# Recognition of Bacillus dUTP diphosphatase by an antibody Fv

The target is dUTP diphosphatase from Bacillus: MQKRRSPREVILEEYVDGFHFILSLGLYIEYDRYIDEIKNHYRSNSHNYRYSSLTKQFIMIYDAALNFAIRDALYKKLFTLYLCLGDMLGFTHAEIGQAYMKKNEVNHQRQDFS

The starting Fv, with its heavy (H:) and light (L:) chains each numbered sequentially: VH: QVQLQESGPGLVKPSETLSLTCTVSGFSISNRRWHWVRQAPGKGLEWLGVIAALGLTNYNTPFTSRLTISVDTSKNQFSLKLSSVTAADTAVYYCANILSFGQQHWGQGTLVTVSS VL: EIVLTQSPDFQSVTPKEKVTITCRASQSVENYLHWYQQKPDQSPKLLIKHASTLASGIPSRFSGSGSGTDFTLTINSLEAEDAATYYCQQVYSSTYTFGQGTKLEIK

Co-folded model of the target and the binder:
Amino acid sequence: MQKRRSPREVILEEYVDGFHFILSLGLYIEYDRYIDEIKNHYRSNSHNYRYSSLTKQFIMIYDAALNFAIRDALYKKLFTLYLCLGDMLGFTHAEIGQAYMKKNEVNHQRQDFS
Amino acid sequence: QVQLQESGPGLVKPSETLSLTCTVSGFSISNRRWHWVRQAPGKGLEWLGVIAALGLTNYNTPFTSRLTISVDTSKNQFSLKLSSVTAADTAVYYCANILSFGQQHWGQGTLVTVSS
Amino acid sequence: EIVLTQSPDFQSVTPKEKVTITCRASQSVENYLHWYQQKPDQSPKLLIKHASTLASGIPSRFSGSGSGTDFTLTINSLEAEDAATYYCQQVYSSTYTFGQGTKLEIK
């Protein structure tokens, strides 16, 4: 009866798993050298990458991820779309960062996101 | 250290297929982006195409009907085939790993001459 | 189909002078533009990545600037070993295209 995770905790865990995947894609293009530029893209463009529904947001994320295979310049768009999904789900960057650090230990990324 | 080395015949007859192989060491070839670039004598650099994860390819527009890029993961190699060659295809051919964020590894290049 | 046009095609310059080479893109490539140096019988050597970031091991007399469609490579106080052909390359689209090159000679 006790120790059940809330629906929100389950969703946050799944979100963090997806975030880990986004960061893993970035390692193939060595994105860590350009993390400030990627963060700036989110800050400058988030309003243009937040769609009207969660379903649409997921469709746009998958579209960017699939096209990333051939066009790695799309990483900034992919990263921005995924952070916007977190915003739409009602997660703060602080709680995403804490959940990420608890679950994963990708050394060069955690400094950039705390 | 990542190293790329081109290999293949240095002489190809007109109308035949130019075939080159790039051998990669220091990286697994899987899940990375592998490019071919050429340079005709006295001319500029010309990007030919790329092969990426899952064998997805993209070719420069003039070459879409003649160019095939492929990967052999068991040998850690990727290859170029250019069909129906003419003297205009005489060039130094480079294999490379080129990323939009500036990370790069290039082979030394190999001259292929198209001549009777 | 992004076309890069370099200027000039050729330049003959005196040592220790400042050299400027430009690259114009037919549409915005943001900052996804690289500069290369190529000497006879050698592979291209990356000088500047991402419009303005100096590649590892490249002398500080080289610099890059610009974004969008207009880019500049600058060599401050030219050295004799800088005689080479210089290329810009866009890596913004799914096709990675090069400028036509700028040949630089020393008087």

All structures and binding effects described here, however plausible, are computed rather than measured.

## The light-chain tyrosines and their surroundings

The first design combines L:tyrosine 32 to glutamine, L:lysine 49 to tryptophan and L:tyrosine 96 to glutamine. Relative to the start, it is predicted to be a far poorer binder. Originally, L:Tyr32 lies against target Ala73 and Lys76 (target residues carry no prefix) and hydrogen-bonds to the Ala73 backbone. L:Tyr96 bonds to Asp72, and framework L:Lys49 sits near the like-charged Arg33. The mutant has no reliable bound structure, and no single mutation can be blamed.

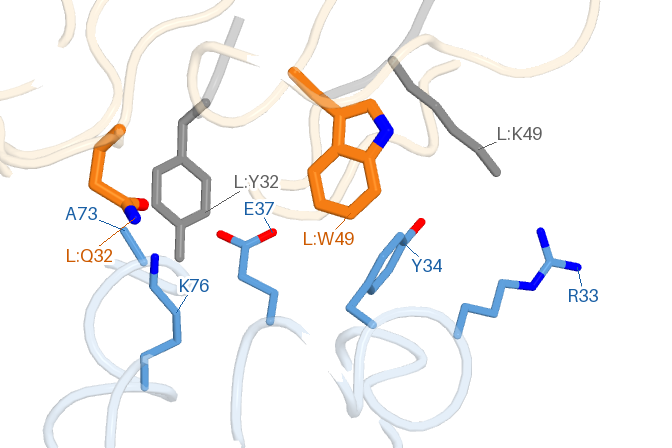
L:tyrosine 32 to glutamine and L:lysine 49 to tryptophan, with old side chains gray, new ones orange, and target residues, including Arg33, Ala73 and Lys76, blue. Dashes in these pictures mark polar contacts in a single prediction; the text counts only contacts that most of the models share.

After H:threonine 57 to arginine, L:tyrosine 92 to leucine and L:tyrosine 96 to arginine, predicted affinity stands far below that of the start. Beforehand, H:Thr57 grazes Ile70 and the L:Tyr92 backbone bonds to Arg71; afterwards, the binder cannot be placed with confidence. Both designs so far remove L:Tyr96, which may implicate its bond to Asp72.

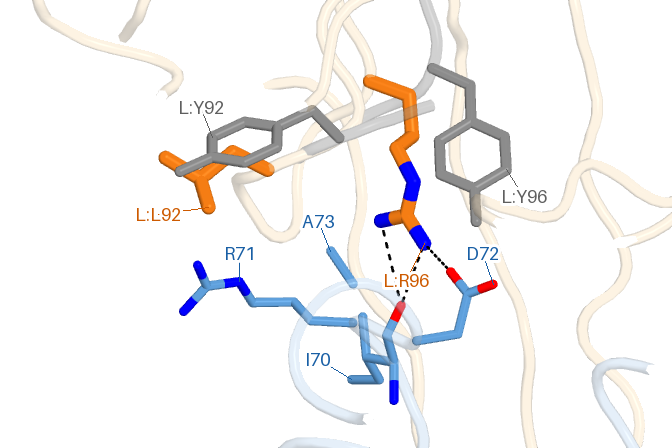
L:tyrosine 92 to leucine and L:tyrosine 96 to arginine, with target residues Ile70 to Ala73.

Together, H:arginine 33 to lysine, L:tyrosine 92 to tryptophan and L:serine 94 to tyrosine yield a tighter predicted binder, which becomes the current lead. In CDR-H1, lysine keeps arginine's bonds to the Phe68 and Ala69 backbones, adds one to that of Ile70, and forms a salt bridge with Asp72. In CDR-L3, L:Trp92 adds packing against Arg71 and Ala73, while L:Tyr94 covers Asn67, Ile70 and Arg71. Any of these gains could outweigh the loss of H:Leu99's contact with Ile29.

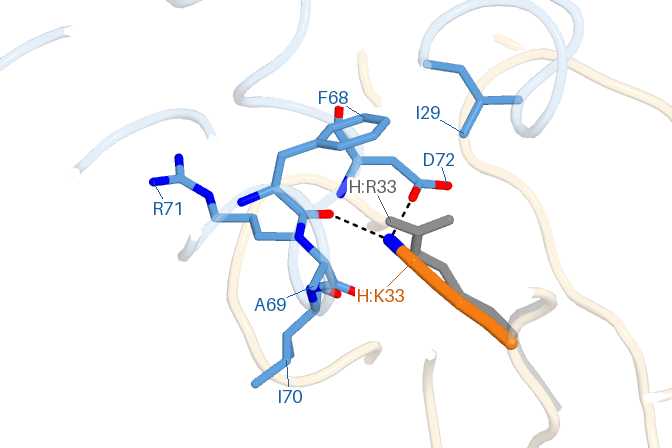
H:arginine 33 to lysine, with target residues including Phe68, Ala69, Ile70 and Asp72.

## CDR-H2 and CDR-H3

Relative to the current lead, H:threonine 57 to phenylalanine makes an equivalent binder in the prediction and is not kept. Both side chains at this CDR-H2 position merely brush Ile70, and neighbouring H:Leu56 loses its packing there.

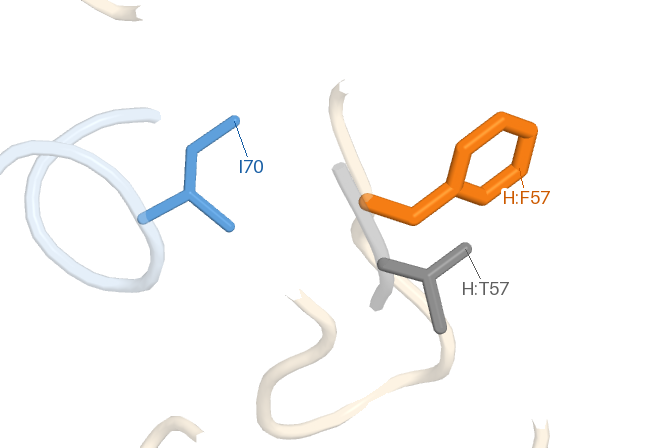
H:threonine 57 to phenylalanine, with target Ile70.

Computed affinity after H:serine 100 to arginine falls far below the lead's. This CDR-H3 serine rests against Asp72 and bonds to it through both backbone and hydroxyl. Arginine might seem a natural partner for aspartate, but no credible complex emerges, probably because the space is too small.

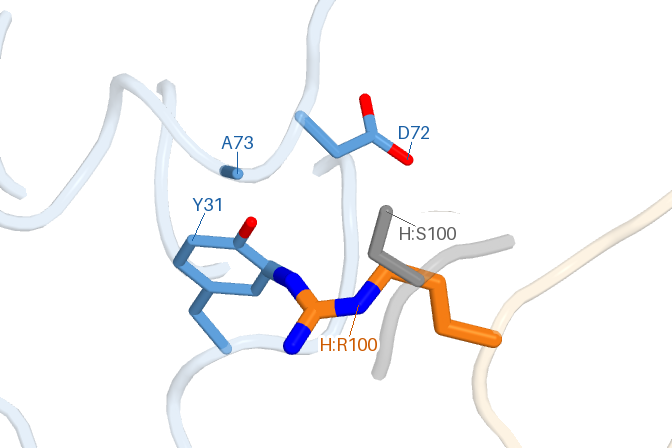
H:serine 100 to arginine, with target Tyr31, Asp72 and Ala73.

H:serine 100 to alanine yields a binder modelled as equivalent to the lead, so serine stays. Alanine gives up the hydroxyl bond but keeps the backbone bond and fits against Asp72 and Ala73. Nearby loop residues gain packing with Ile29, Glu30 and Ile38. Small size appears to matter more than the hydroxyl.

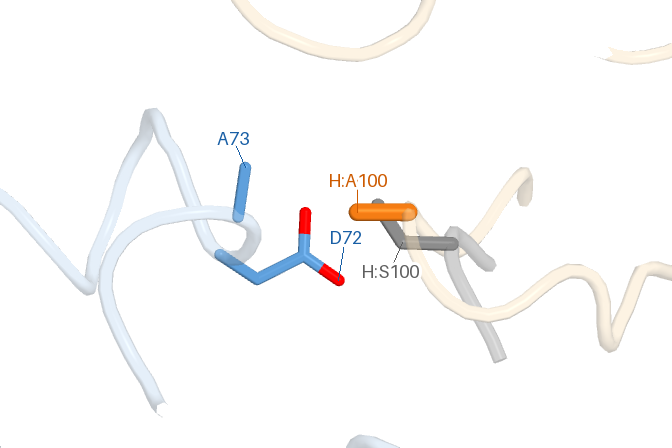
H:serine 100 to alanine, with target Asp72 and Ala73.

Compared with the lead, H:glutamine 103 to glycine makes a far better predicted binder and is carried forward. Glutamine's backbone bonds to Glu30, which glycine hardly reaches. In exchange, H:Leu99 meets Ile29 and H:Phe101 meets Ile38. Removing the side chain plausibly lets CDR-H3 settle its hydrophobic residues against these helical isoleucines.

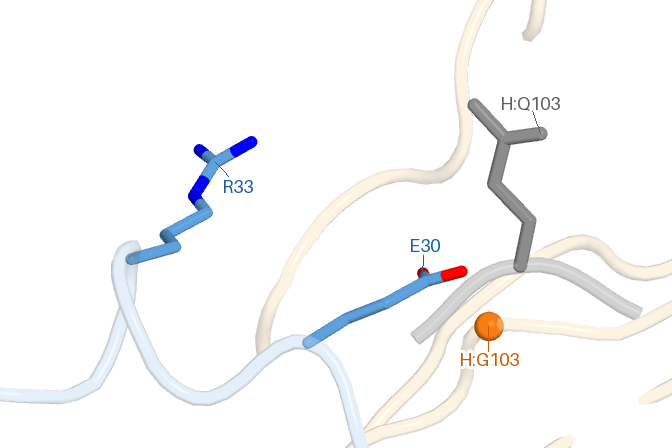
H:glutamine 103 to glycine, with target Glu30 and Arg33.

## The two CDR3 loops

Expected affinity after L:tyrosine 94 to serine stands level with that of the current lead, which keeps tyrosine. The tyrosine bonds to Asn67 and lies across Asn67, Ile70 and Arg71, whereas serine only skims the last two. L:Trp92 also leaves Ala73. These contacts look substantial but seem dispensable here.

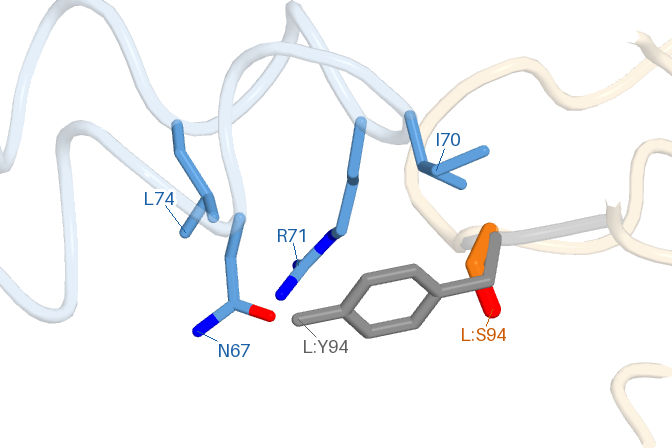
L:tyrosine 94 to serine, with target Asn67, Ile70, Arg71 and Leu74.

H:phenylalanine 101 to asparagine, applied to the lead, yields a much looser predicted binder. The phenyl ring nestles among Ile29, Tyr31, Tyr34 and Ile38. Asparagine retains the backbone bond and packing with Tyr34 and adds a bond to the Ile29 backbone, but the other packing disappears, as does that of L:Trp92 with Ala73. A small amide seems a poor substitute in this hydrophobic cluster.

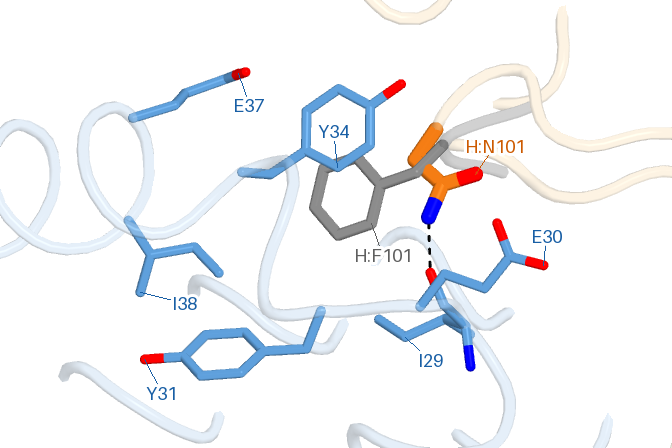
H:phenylalanine 101 to asparagine, with target residues including Ile29, Tyr31, Tyr34 and Ile38.

Relative to the lead, H:glycine 103 to tryptophan makes a far poorer binder in the model. Tryptophan contacts and hydrogen-bonds to Glu30, and L:Asn31 gains a bond to Glu37. However, H:Leu99 loses Glu30, and H:Phe101 loses Tyr31 and Ile38. As with glutamine, a side chain here appears to make its own contacts at its neighbours' expense.

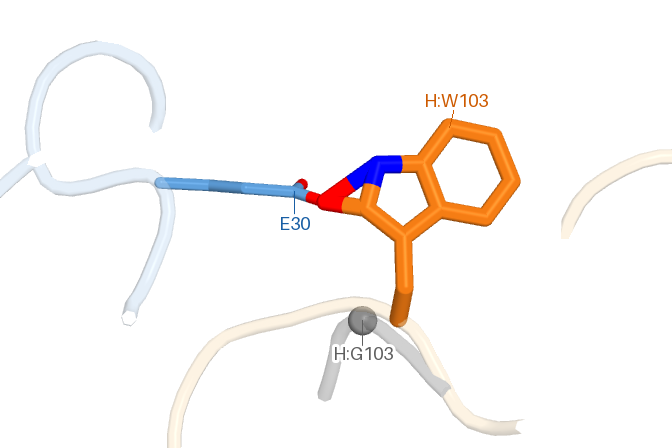
H:glycine 103 to tryptophan, with target Glu30.

Predicted affinity after H:serine 100 to arginine, now alongside H:Gly103, stands far below the lead's. Serine's bonds to Asp72 and close fit against Asp72 and Ala73 give way to a complex too uncertain to interpret. The nearby glycine apparently creates no room for arginine.

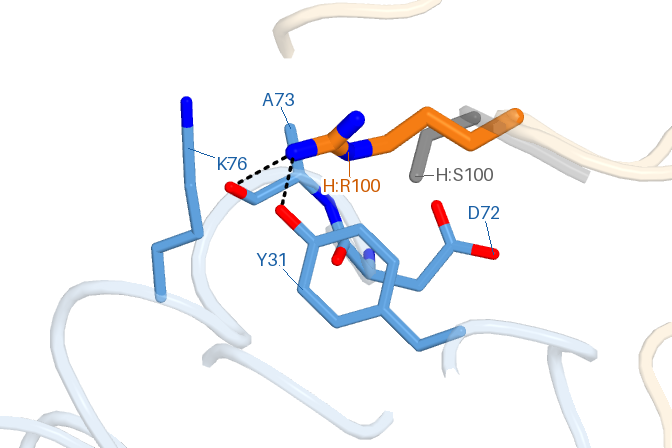
H:serine 100 to arginine, with target Tyr31, Asp72, Ala73 and Lys76.

L:tryptophan 92 to tyrosine yields a binder predicted to match the lead, and tryptophan is retained. Packing with Arg71 and Ala73 disappears, along with the bond from L:Tyr94 to Asn67. The backbone bond to Arg71 survives, which may be why either aromatic residue serves.

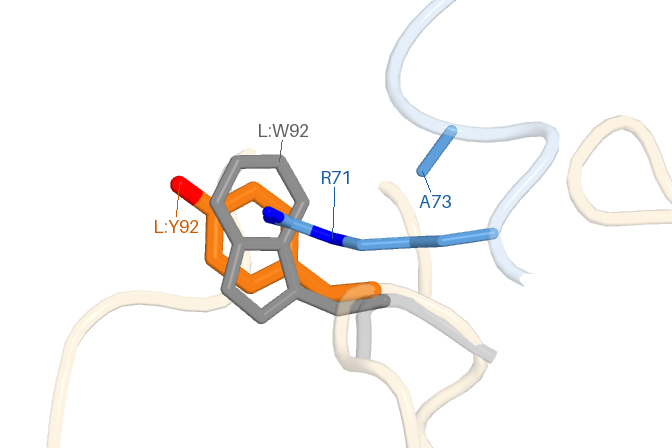
L:tryptophan 92 to tyrosine, with target Arg71 and Ala73.

Against the lead, H:leucine 99 to serine, H:serine 100 to threonine and L:tryptophan 92 to tyrosine together make a far poorer predicted binder. H:Ser99 scarcely reaches leucine's partners, Ile29 and Glu30, and H:Thr100 keeps a side-chain bond to Asp72 but loses the backbone bond. The light chain gains bonds to Arg71 and Ile70, while the heavy chain sheds contacts with Tyr28 and Ile70. Since L:Tyr92 alone is neutral, the CDR-H3 mutations are the likelier cause.

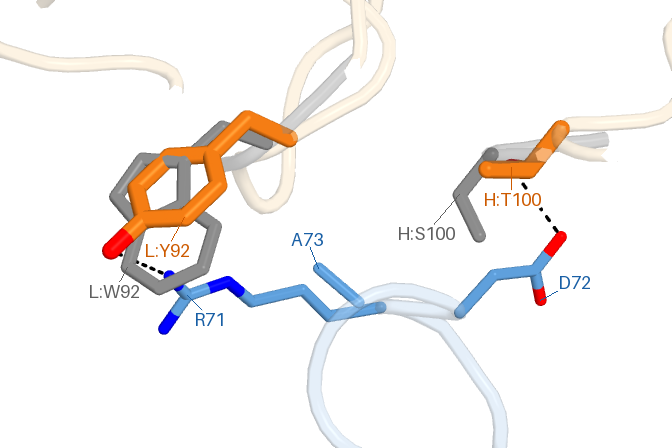
L:tryptophan 92 to tyrosine and H:serine 100 to threonine, with target Arg71, Asp72 and Ala73.

## CDR-L1 and Lys76

Modelled affinity after L:glutamate 30 to arginine lies far below that of the current lead. Glutamate forms a salt bridge with Lys76, whereas arginine finds no lasting partner. Replacing an opposite charge with a like one probably costs more than is recovered by new bonds from H:Ser100 to Ala73 and from L:Asn31 to Glu37.

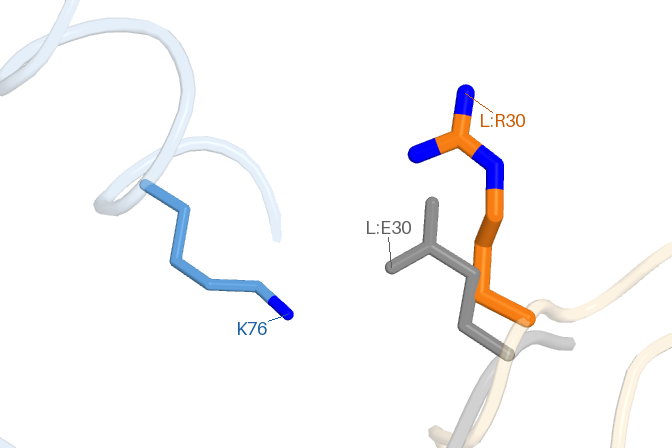
L:glutamate 30 to arginine, with target Lys76.

## The surfaces around Ile29 and Ile70

H:serine 100 to methionine, H:phenylalanine 101 to methionine and L:tyrosine 94 to leucine yield a predicted binder much looser than the lead. The original residues engage Asp72, the Ile29 cluster and the Asn67 region, respectively; their replacements give no dependable binding geometry. Crowding at H:100 and loss of the H:101 ring would both fit earlier designs, but cannot be separated here.

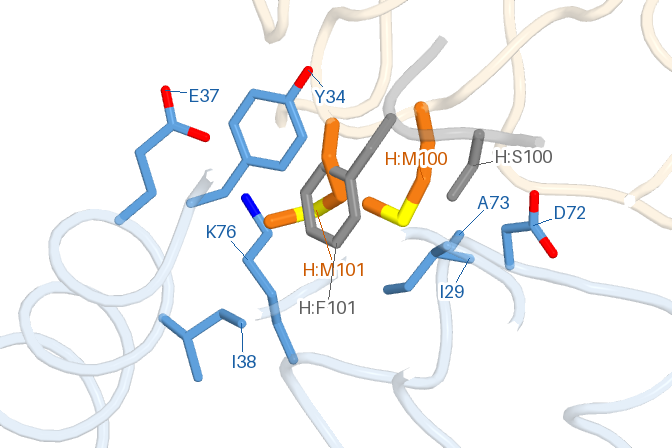
H:phenylalanine 101 to methionine and H:serine 100 to methionine, with target residues including Ile29, Tyr34 and Asp72.

Relative to the lead, H:leucine 99 to glycine is expected to make a far poorer binder. Leucine's packing against Ile29 and Glu30 vanishes, H:Asn58 parts from Ile70, and H:Ser100 from Ala73. H:Lys33 shifts its bonding from the Ile70 backbone to those of Phe68 and Ala69. Unlike H:103, this position seems to need a side chain.

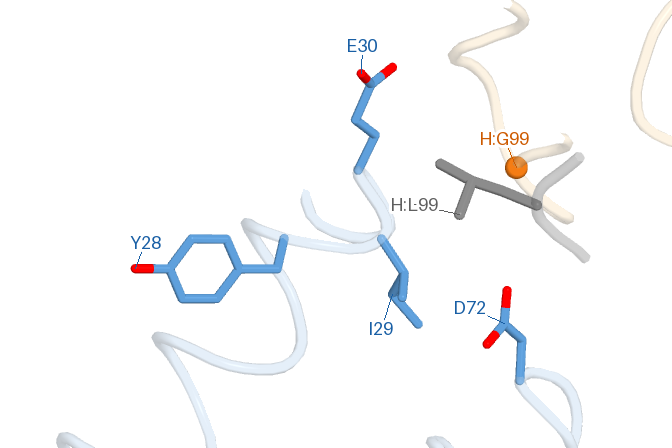
H:leucine 99 to glycine, with target Tyr28, Ile29, Glu30 and Asp72.

Predicted affinity after H:threonine 57 to phenylalanine, this time with H:Gly103 present, stands above the lead's, and the mutation is kept. Like threonine, the ring only grazes Ile70. Meanwhile H:Lys33 loses its bond to Ile70, H:Asn58 its packing there, and L:Tyr32 its bond to Ala73. The contacts explain neither the gain nor why the same mutation is neutral in the earlier lead.

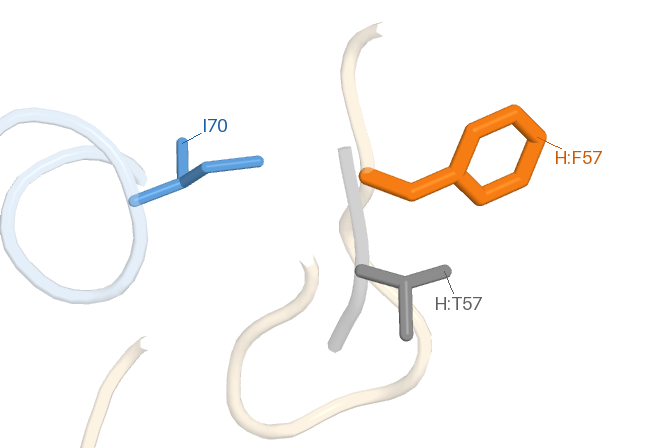
H:threonine 57 to phenylalanine, with target Ile70.

H:leucine 99 to phenylalanine, applied to this new lead, yields a looser predicted binder and is set aside. Both side chains lie against Ile29 and Glu30, but L:Thr53 loses contact with Arg33 while L:Tyr32 regains its bond to Ala73. The contacts give no clear cause, though the larger, rigid ring may fit less well.

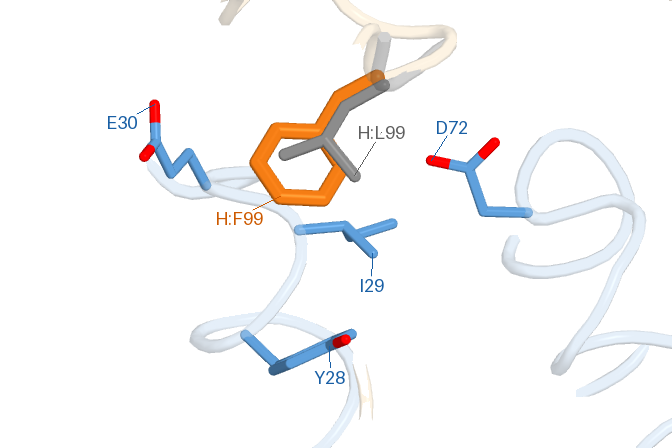
H:leucine 99 to phenylalanine, with target Tyr28, Ile29, Glu30 and Asp72.

## The whole interface

The best design carries H:Lys33, H:Phe57, H:Gly103, L:Trp92 and L:Tyr94. Its interface is modelled with confidence, and it is predicted to bind far better than the start.

Its sequence: VH: QVQLQESGPGLVKPSETLSLTCTVSGFSISNRKWHWVRQAPGKGLEWLGVIAALGLFNYNTPFTSRLTISVDTSKNQFSLKLSSVTAADTAVYYCANILSFGGQHWGQGTLVTVSS VL: EIVLTQSPDFQSVTPKEKVTITCRASQSVENYLHWYQQKPDQSPKLLIKHASTLASGIPSRFSGSGSGTDFTLTINSLEAEDAATYYCQQVWSYTYTFGQGTKLEIK

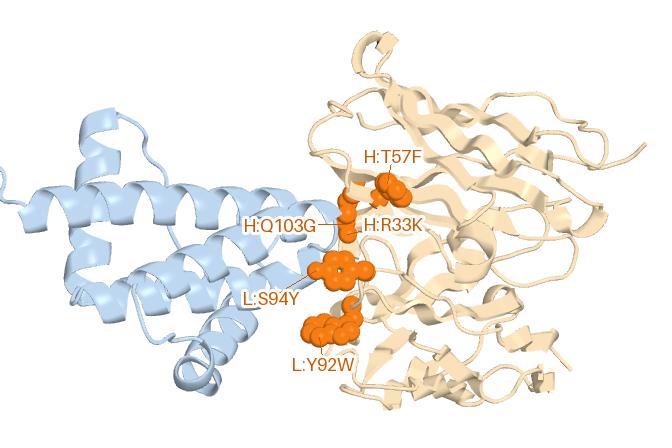
The whole final complex, with the target pale blue, the binder pale orange, and side chains that differ from the start as orange spheres.

The predictions favor an interface carried by CDR-H3. It needs leucine at H:99 against Ile29 and Glu30, serine or alanine at H:100 with its backbone bonded to Asp72, and phenylalanine at H:101 among Ile29, Tyr31, Tyr34 and Ile38. Glycine at H:103 appears to let these residues seat properly.

They also favor complementary charges: glutamate at L:30 opposite Lys76, and probably lysine at H:33 opposite Asp72, although that mutation is never tested alone. Phenylalanine at H:57 helps in the H:Gly103 background. L:92 accepts tyrosine or tryptophan, and L:94 serine or tyrosine. The tyrosines at L:32 and L:96 are prudent to keep, on the evidence of combined mutations only.

The predictions disfavor long side chains at H:100, bulk at H:103, a small polar residue at H:101, shrinking or enlarging H:Leu99, and a positive charge facing Lys76.